# Designing a minibinder against a Pasteurellaceae winged helix DNA-binding protein

Target sequence (possibly one domain of the protein): MQQIQHNINALFNHFNEIIGLYRQLAKRLGVGYNTLAVLYCIYFHGQCTQKMIGESWWLPKQTVNNLTQEMLGKGWLEQVDDASPRRGKLLRFTAEGLAFAEPIVQAVMQAERATFTALGDEHCEMMLGVTARYAELFKHYSNLNTDAE

Starting minibinder: SSSFFASGMPLKYAEFMQELMNYLRYGMGKPDDEKSKEMRKRILSTLKSMKDESGNENVAKLYDTFKEIFQ

Structure prediction before any mutation:
């Protein structure tokens, strides 16, 4: 009991610390964490709707709207006019917006690349595999608790 | 090999793990609470994003498993 709770708390603290390091890096690069998430989404996909950005990074609709409207006003984003009205407006970087976003996204990606190179592909796959096994065991034992009645 | 390193996948993995551990600490004991329902939705959204963007088999398995758990 104590060891299991200790492990859960330690994992939470480790991943919370990693997220904090991303927040610090974004700050050093001159952007907020939510701005970084928007830049990432558009950079990776080439073009995104506001809905895609919000769902990808679990951001409130008003937050995504405020950030993307600011970038549109600065001339960093543009709307794709042939987008289906049902899916919402697709947004993509202008040349100026890409010149702003690319160094930021690349700096974060370079830090990630260096980290995962040092870990090695085998450890990365083991991390994901252990997480999947953990989920399988949790599913099994959470169903047993449901069926205990 | 590099798909996991691109597009903030390591960050999304860290967010998923933090969200899951927080759900285990808080949300599991209060499953009908609106905050707990939001936690489950957030976990699934993060996993779906990771699945769709990485193409990684273990991430797809994670998503399918948690989708079933949170049914």
């Amino acid at each position: 009991m104590q060891q299991i709770q200790h492990n859960i708390n330690a994992l939470f603290n480790h991943f919370n610390e990693i997220i904090g390091l991303y927040r610090q890096l974004a700050k050093r690069l001159g952007v907020g964490y939510n701005t970084l998430a928007v830049l990432y989404c558009i950079y990776f996909h080439g073009q995104c709707t506001q809905k895609m950005i919000g769902e990808s990074w679990w951001l409130p609709k008003q937050t995504v709207n405020n950030l993307t409207q600011e970038m549109l006003g600065k001339g960093w984003l543009e709307q794709v006019d042939d987008a289906s009205p049902r899916r919402g407006k697709l947004l993509r970087f202008t040349a100026e917006g890409l010149a702003f976003a690319e160094p930021i996204v690349q700096a974060v990606m370079q830090a990630e690349r260096a980290t995962f190179t040092a870990l090695g592909d085998e450890h990365c796959e083991m991390m994901l595999g252990v997480t999947a096994r953990y989920a399988e065991l949790f599913k099994h034992y959470s169903n047993l608790n449901t069926d205990a009645e | 090999s590099s798909s996991f390193f691109a597009s903030g996948m390591p960050l999304k993995y860290a967010e998923f793990m933090q969200e899951l551990m927080n759900y285990l600490r808080y949300g599991m004991g209060k499953p009908d609470d609106e905050k707990s329902k939001e936690m489950r939705k957030r976990i699934l959204s993060t996993l779906k994003s990771m699945k769709d963007e990485s193409g990684n088999e273990n991430v797809a398995k994670l998503y399918d498993t948690f989708k079933e758990i949170f049914q």

All structures and binding outcomes here are computer predictions rather than measurements.

## Round 1: E68D

E68D, in the binder's fourth helix, left predicted affinity about the same. Glutamate had rested against target K139 and formed a salt bridge with it. The shorter aspartate lost the packing but kept the bridge, suggesting that either acid could serve here. The starting design remained the parent sequence.

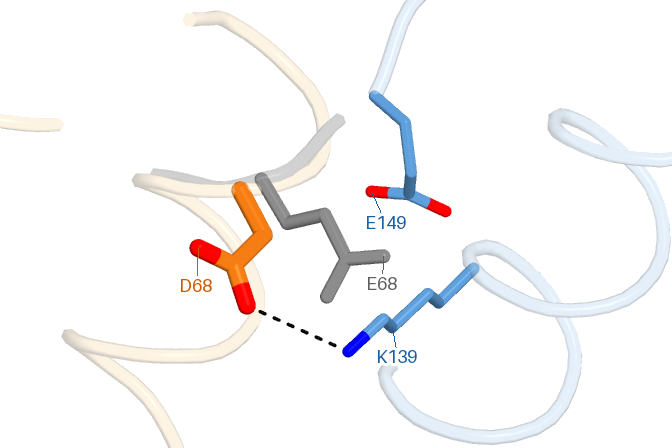
E68D near target K139 and E149, with the old side chain in gray, the new one in orange and target residues in blue. The close-ups each come from a single predicted structure, whose polar contacts are dashed; the text counts only contacts that most of the models share.

## Round 2: F5S

F5S was expected to reduce affinity and was not kept. In the binder's first helix, F5 had lain against target F116, whereas serine made no lasting contact. Binder Q18 and M21 also lost their packing with target F12 and I8, respectively. A small polar group was probably a poor replacement for a ring covering a hydrophobic surface.

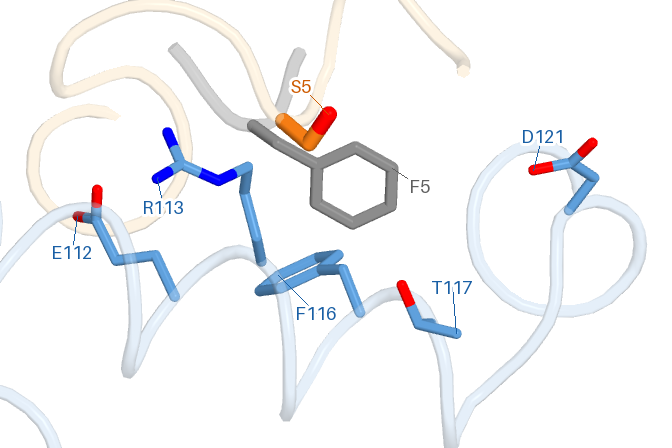
F5S with target E112, R113, F116, T117 and D121.

## Round 3: A6M, L11V and I69W

With A6M, L11V and I69W, the binder was far less likely to bind, by the model, and the set was discarded. A6 had no steady contact, but L11 in the second helix had nestled against target Y22, Y33 and W57, and I69 in the fourth against target F138 and K139. The variant could not be placed reliably on the target. Valine may have been too short or tryptophan too bulky, but no single substitution could be blamed.

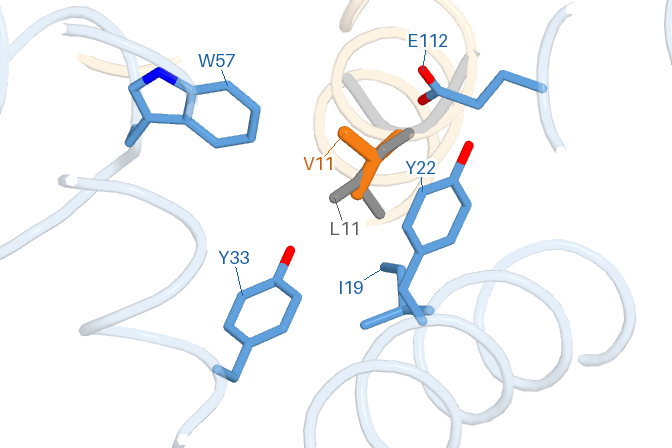
L11V with target I19, Y22, Y33, W57 and E112.

## Round 4: F16Y

F16Y was expected to reduce affinity sharply, so the parent sequence stayed. F16, in the binder's second helix, had only grazed target T131, yet adding a hydroxyl left the model without a dependable binding arrangement. That faint contact did not explain so large an effect.

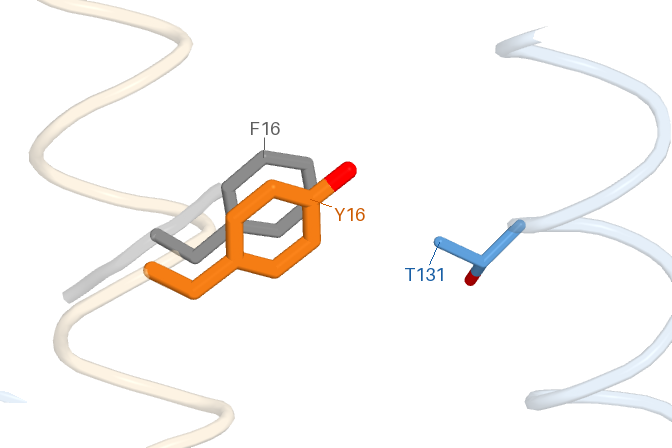
F16Y beside target T131.

## Round 5: F16Q

F16Q also made binding much less likely in the model and was dropped. Glutamine replaced the ring near target T131 with a flexible amide, and again no convincing complex emerged. Both replacements added polarity, so this position may need a nonpolar side chain, perhaps to support the binder's own fold.

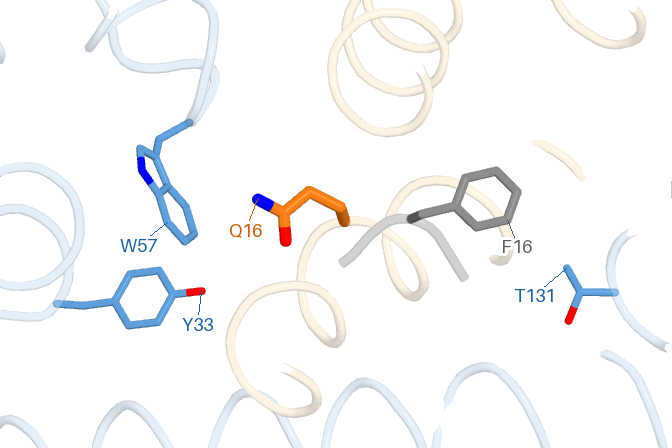
F16Q, laid onto the earlier design's pose, with target Y33, W57 and T131.

## Round 6: L62I

L62I was expected to enhance affinity and became the new parent sequence. Leucine in the binder's fourth helix had packed against target T131, and isoleucine reached both T131 and A132. Binder F66 also gained contact with target Y134, and binder E38 with target W58. Isoleucine is equally nonpolar but branches closer to the backbone, a shape that apparently fitted these small target side chains better.

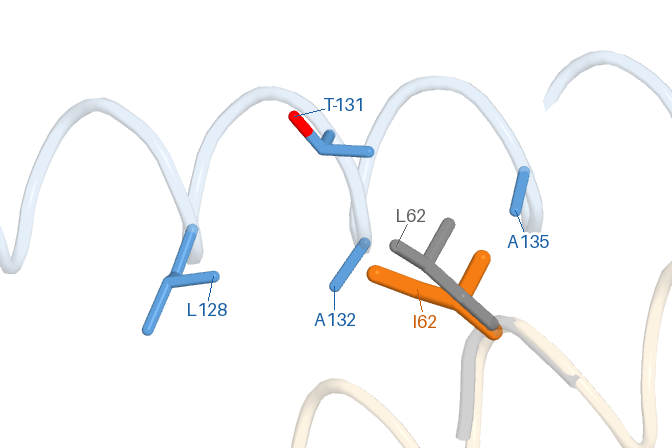
L62I with target L128, T131, A132 and A135.

## Round 7: S1K and R42Y

Together, S1K and R42Y lowered the predicted likelihood of binding, and neither was retained. The binder's N-terminal serine had brushed target E125, but lysine formed no stable contact despite its complementary charge. In the third helix, tyrosine lay against target W58, as arginine had. Binder E15 lost its packing with target W57, though other contacts appeared, leaving the cause unclear.

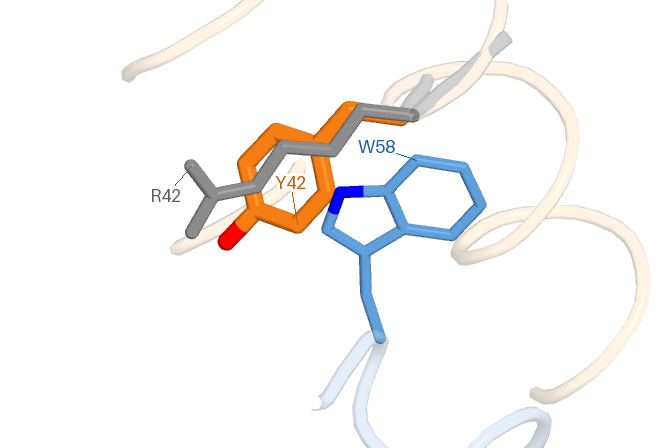
R42Y beside target W58.

## Round 8: R42G and E53K

The pairing of R42G and E53K was expected to reduce affinity greatly and was set aside. Glycine gave up the packing against target W58. Binder E53, also in the third helix, had packed against target F44 and H45 and hydrogen bonded to H45 and S56. Lysine held only F44, through packing and a bond to its backbone, and the binder shifted on the target. The lost contacts, the charge reversal and glycine's tendency to loosen helices could each have contributed.

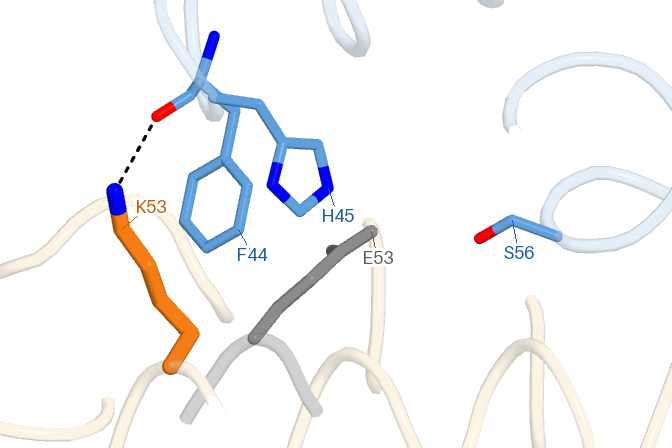
E53K with target F44, H45 and S56.

## Round 9: Y13W

By the model, Y13W was less likely to bind, and tyrosine stayed. From the binder's second helix, Y13 had packed against target F15, M127 and T131 while hydrogen bonding to T131 and the M127 backbone. Tryptophan touched target M127, L128 and T131 but lost F15 and the hydrogen bonds. The site seemed to value tyrosine's well-placed hydroxyl over a larger ring.

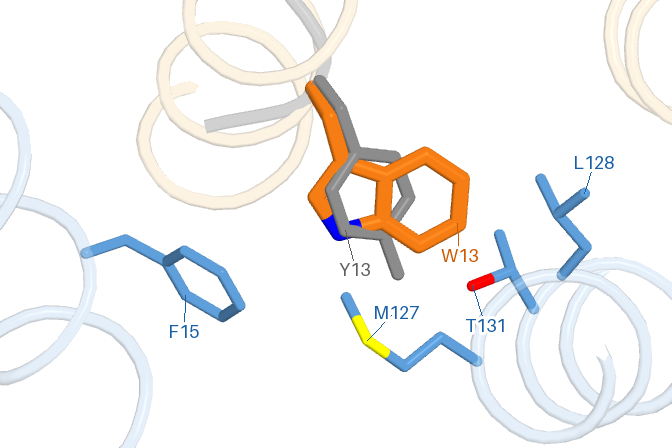
Y13W with target F15, M127, L128 and T131.

## Round 10: F16Y and V59T

Combining F16Y with V59T brought a large drop in expected affinity, and both were rejected. In the parent sequence, F16 packed against target T131, and V59 in the fourth helix lightly touched target L128. The variant had no trustworthy placement. F16Y alone had done the same on the starting design, so little could be learned about V59T.

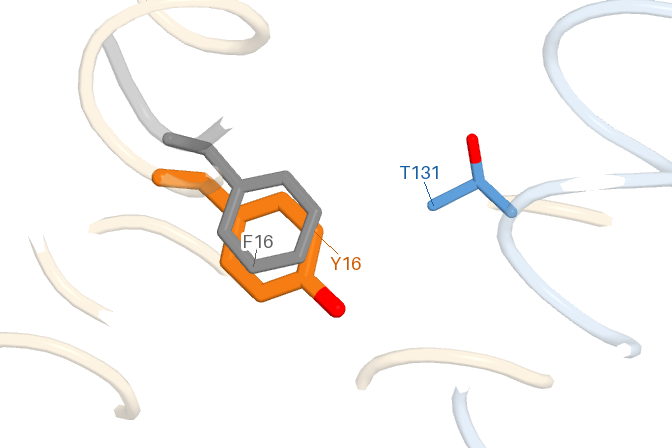
F16Y next to target T131.

## Round 11: P10G and E15M

P10G with E15M, both in the binder's second helix, was expected to enhance affinity, and the pair entered the parent sequence. Proline had packed against target E112 and F116, which glycine only skimmed. Glutamate had contacted target I19 and W57 and hydrogen bonded to Y33, whereas methionine lay against target W57 and W58.

In the first helix, binder S2 gained contacts with target F116 and D121, and binder F5 reached target L128, although the third helix lost some packing. Removing proline may have let the N-terminal region settle, and methionine may have suited the tryptophans better than a charge did. Neither substitution was tested alone.

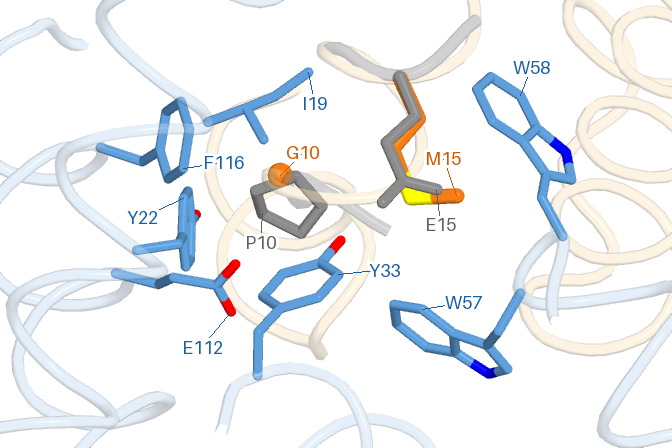
E15M and P10G with target I19, Y22, Y33, W57, W58, E112 and F116.

## Round 12: F4K and R42F

Predicted affinity fell with F4K and R42F, which were not carried forward. F4, in the binder's first helix, had covered target L128, while lysine found no steady partner. Nearby, binder S2 lost its hold on target F116 and D121. F42 still packed against target W58 but lacked the backbone hydrogen bond seen with R42. Placing a charge at a hydrophobic contact was a plausible cause, though R42F may have shared responsibility.

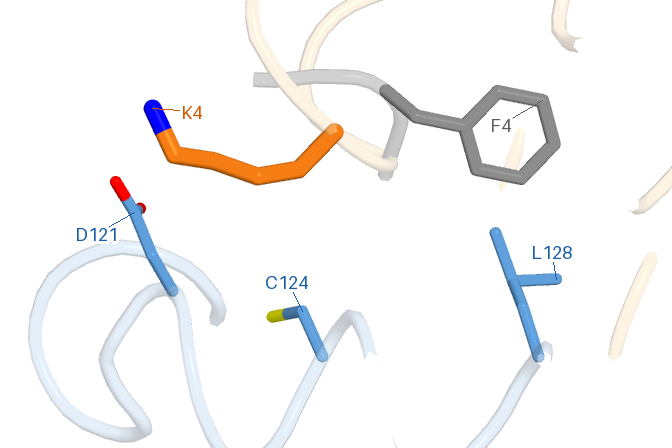
F4K with target D121, C124 and L128.

## Round 13: G10H and L11M

A variant carrying G10H and L11M was far less likely to bind, according to the model, and was abandoned. Histidine, like glycine, made only glancing contacts. Methionine kept leucine's packing against target Y22, Y33 and W57, but the hydrogen bonds from this position's backbone to Y22 and E112 disappeared. So did the bond between binder K12 and target S56. The start of the second helix may have had little room for a change of shape.

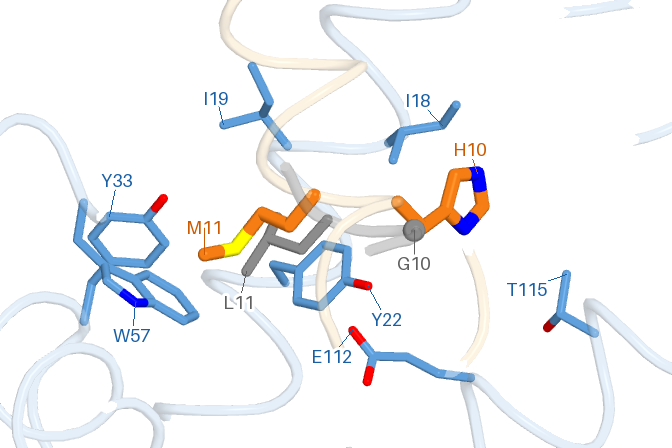
L11M and G10H with target I18, I19, Y22, Y33, W57, E112 and T115.

## Round 14: G8Y and R25Y

G8Y and R25Y were expected to reduce affinity, leaving the parent sequence unchanged. G8, in the loop after the binder's first helix, had made a backbone hydrogen bond to target E112. Tyrosine instead packed against target Y40, F44 and W57, with hydrogen bonds to Y40 and W57. In the second helix, Y25 lost arginine's hydrogen bond to target N9 and scarcely touched it, while binder M21 and L24 lost contact with target I8. Gains at the loop may have come at the expense of the helix's far end.

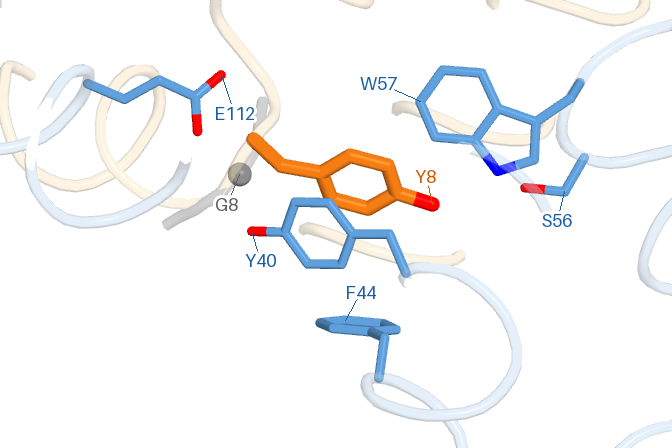
G8Y with target Y40, F44, S56, W57 and E112.

## Round 15: R25L

R25L made no appreciable difference to expected affinity and was not adopted. Leucine gave up the hydrogen bond to target N9 but packed against target Q5, I8, N9 and F12. Broader packing apparently compensated, so losing that bond was probably not enough to explain the previous round.

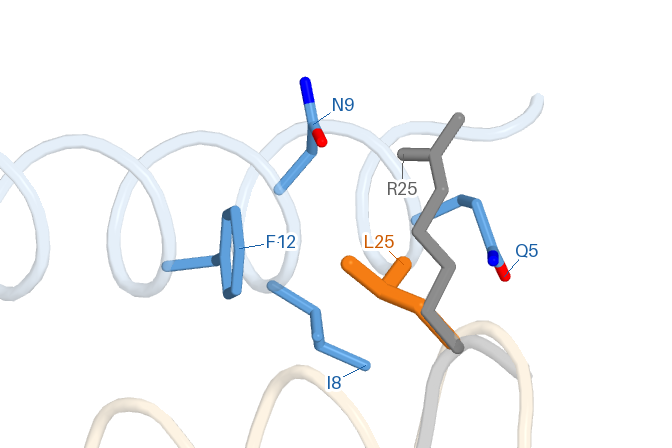
R25L with target Q5, I8, N9 and F12.

## Round 16: A6S and R42Q

With A6S and R42Q, the binder was about as likely to bind as before, by the model, and the parent sequence stood. Serine rested against target R113 as alanine had. Glutamine kept the packing against target W58, though not the backbone hydrogen bond. Gains around target S56 and W58 may have balanced losses at binder S2 and G8. Arginine therefore seemed dispensable at binder position 42.

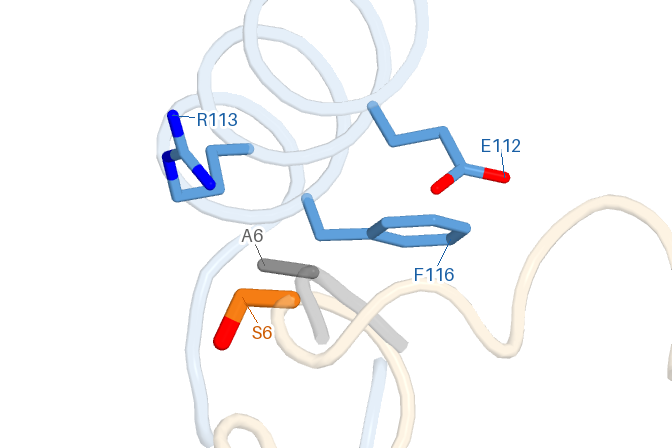
A6S with target E112, R113 and F116.

## Round 17: S2L, L20A and N58Q

S2L, L20A and N58Q were together expected to enhance affinity, and all were kept. In the first helix, leucine retained serine's packing against target F116 and D121 and its backbone hydrogen bond to D121, but lost the side-chain bond and the contact with target C124. In the second, alanine still touched target Y134, as leucine had, and binder Y23 gained contact with target F138. In the fourth, N58 had lacked a steady partner, whereas the longer glutamine reached target L128 and A132. That extra reach was an appealing explanation, but the credit could not be divided.

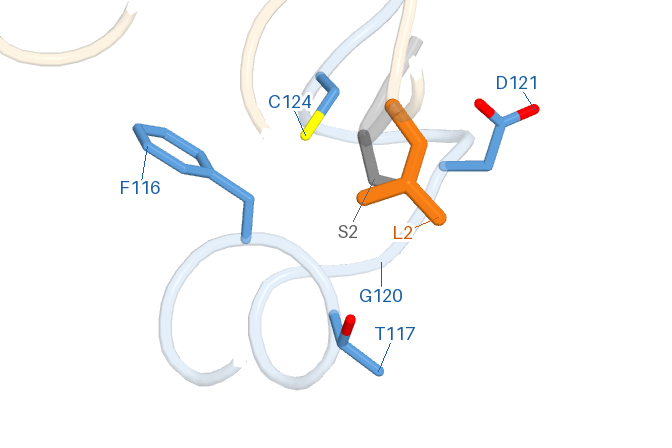
S2L with target F116, T117, G120, D121 and C124.

## The final design

The best design carried S2L, P10G, E15M, L20A, N58Q and L62I. It had a confidently modelled interface and was predicted to be far more likely to bind than the starting design.

Final sequence: SLSFFASGMGLKYAMFMQEAMNYLRYGMGKPDDEKSKEMRKRILSTLKSMKDESGNEQVAKIYDTFKEIFQ

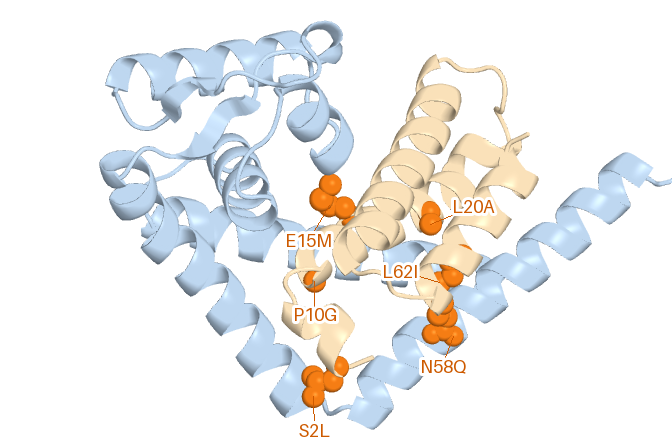
The final complex, with the target in pale blue, the binder in pale orange and side chains that differ from the start as orange spheres.

## What this target wants from a binder

The predictions favored a largely hydrophobic interface, centered on the binder's second helix and secured by selected hydrogen bonds. Binder L11 met target Y22, Y33 and W57, while binder Y13 supplied a ring for target F15 and a hydroxyl for T131. Nonpolar binder M17, M21 and L24 continued along target F15, F12, I8 and F138. Binder position 16 favored phenylalanine despite its modest contact, and G10 with M15 was favored as a pair.

Around that helix, the model preferred aromatic binder F4 and F5 against target L128 and F116, and isoleucine at binder position 62 against target T131 and A132. Binder L2, A20 and Q58 helped as a group. Polar binder K12 and E53 bonded to target S56, and either acid at binder position 68 paired with target K139. Binder positions 25 and 42 accepted leucine and glutamine, respectively, the latter alongside A6S.

The clearest changes to avoid, by these predictions, were serine at binder position 5, tryptophan at 13 and polar replacements at 16. Replacing L11, putting lysine at 4 or 53, or adding bulky rings at 8, 10 or 42 also accompanied weaker predicted binding, though only in combination with other substitutions.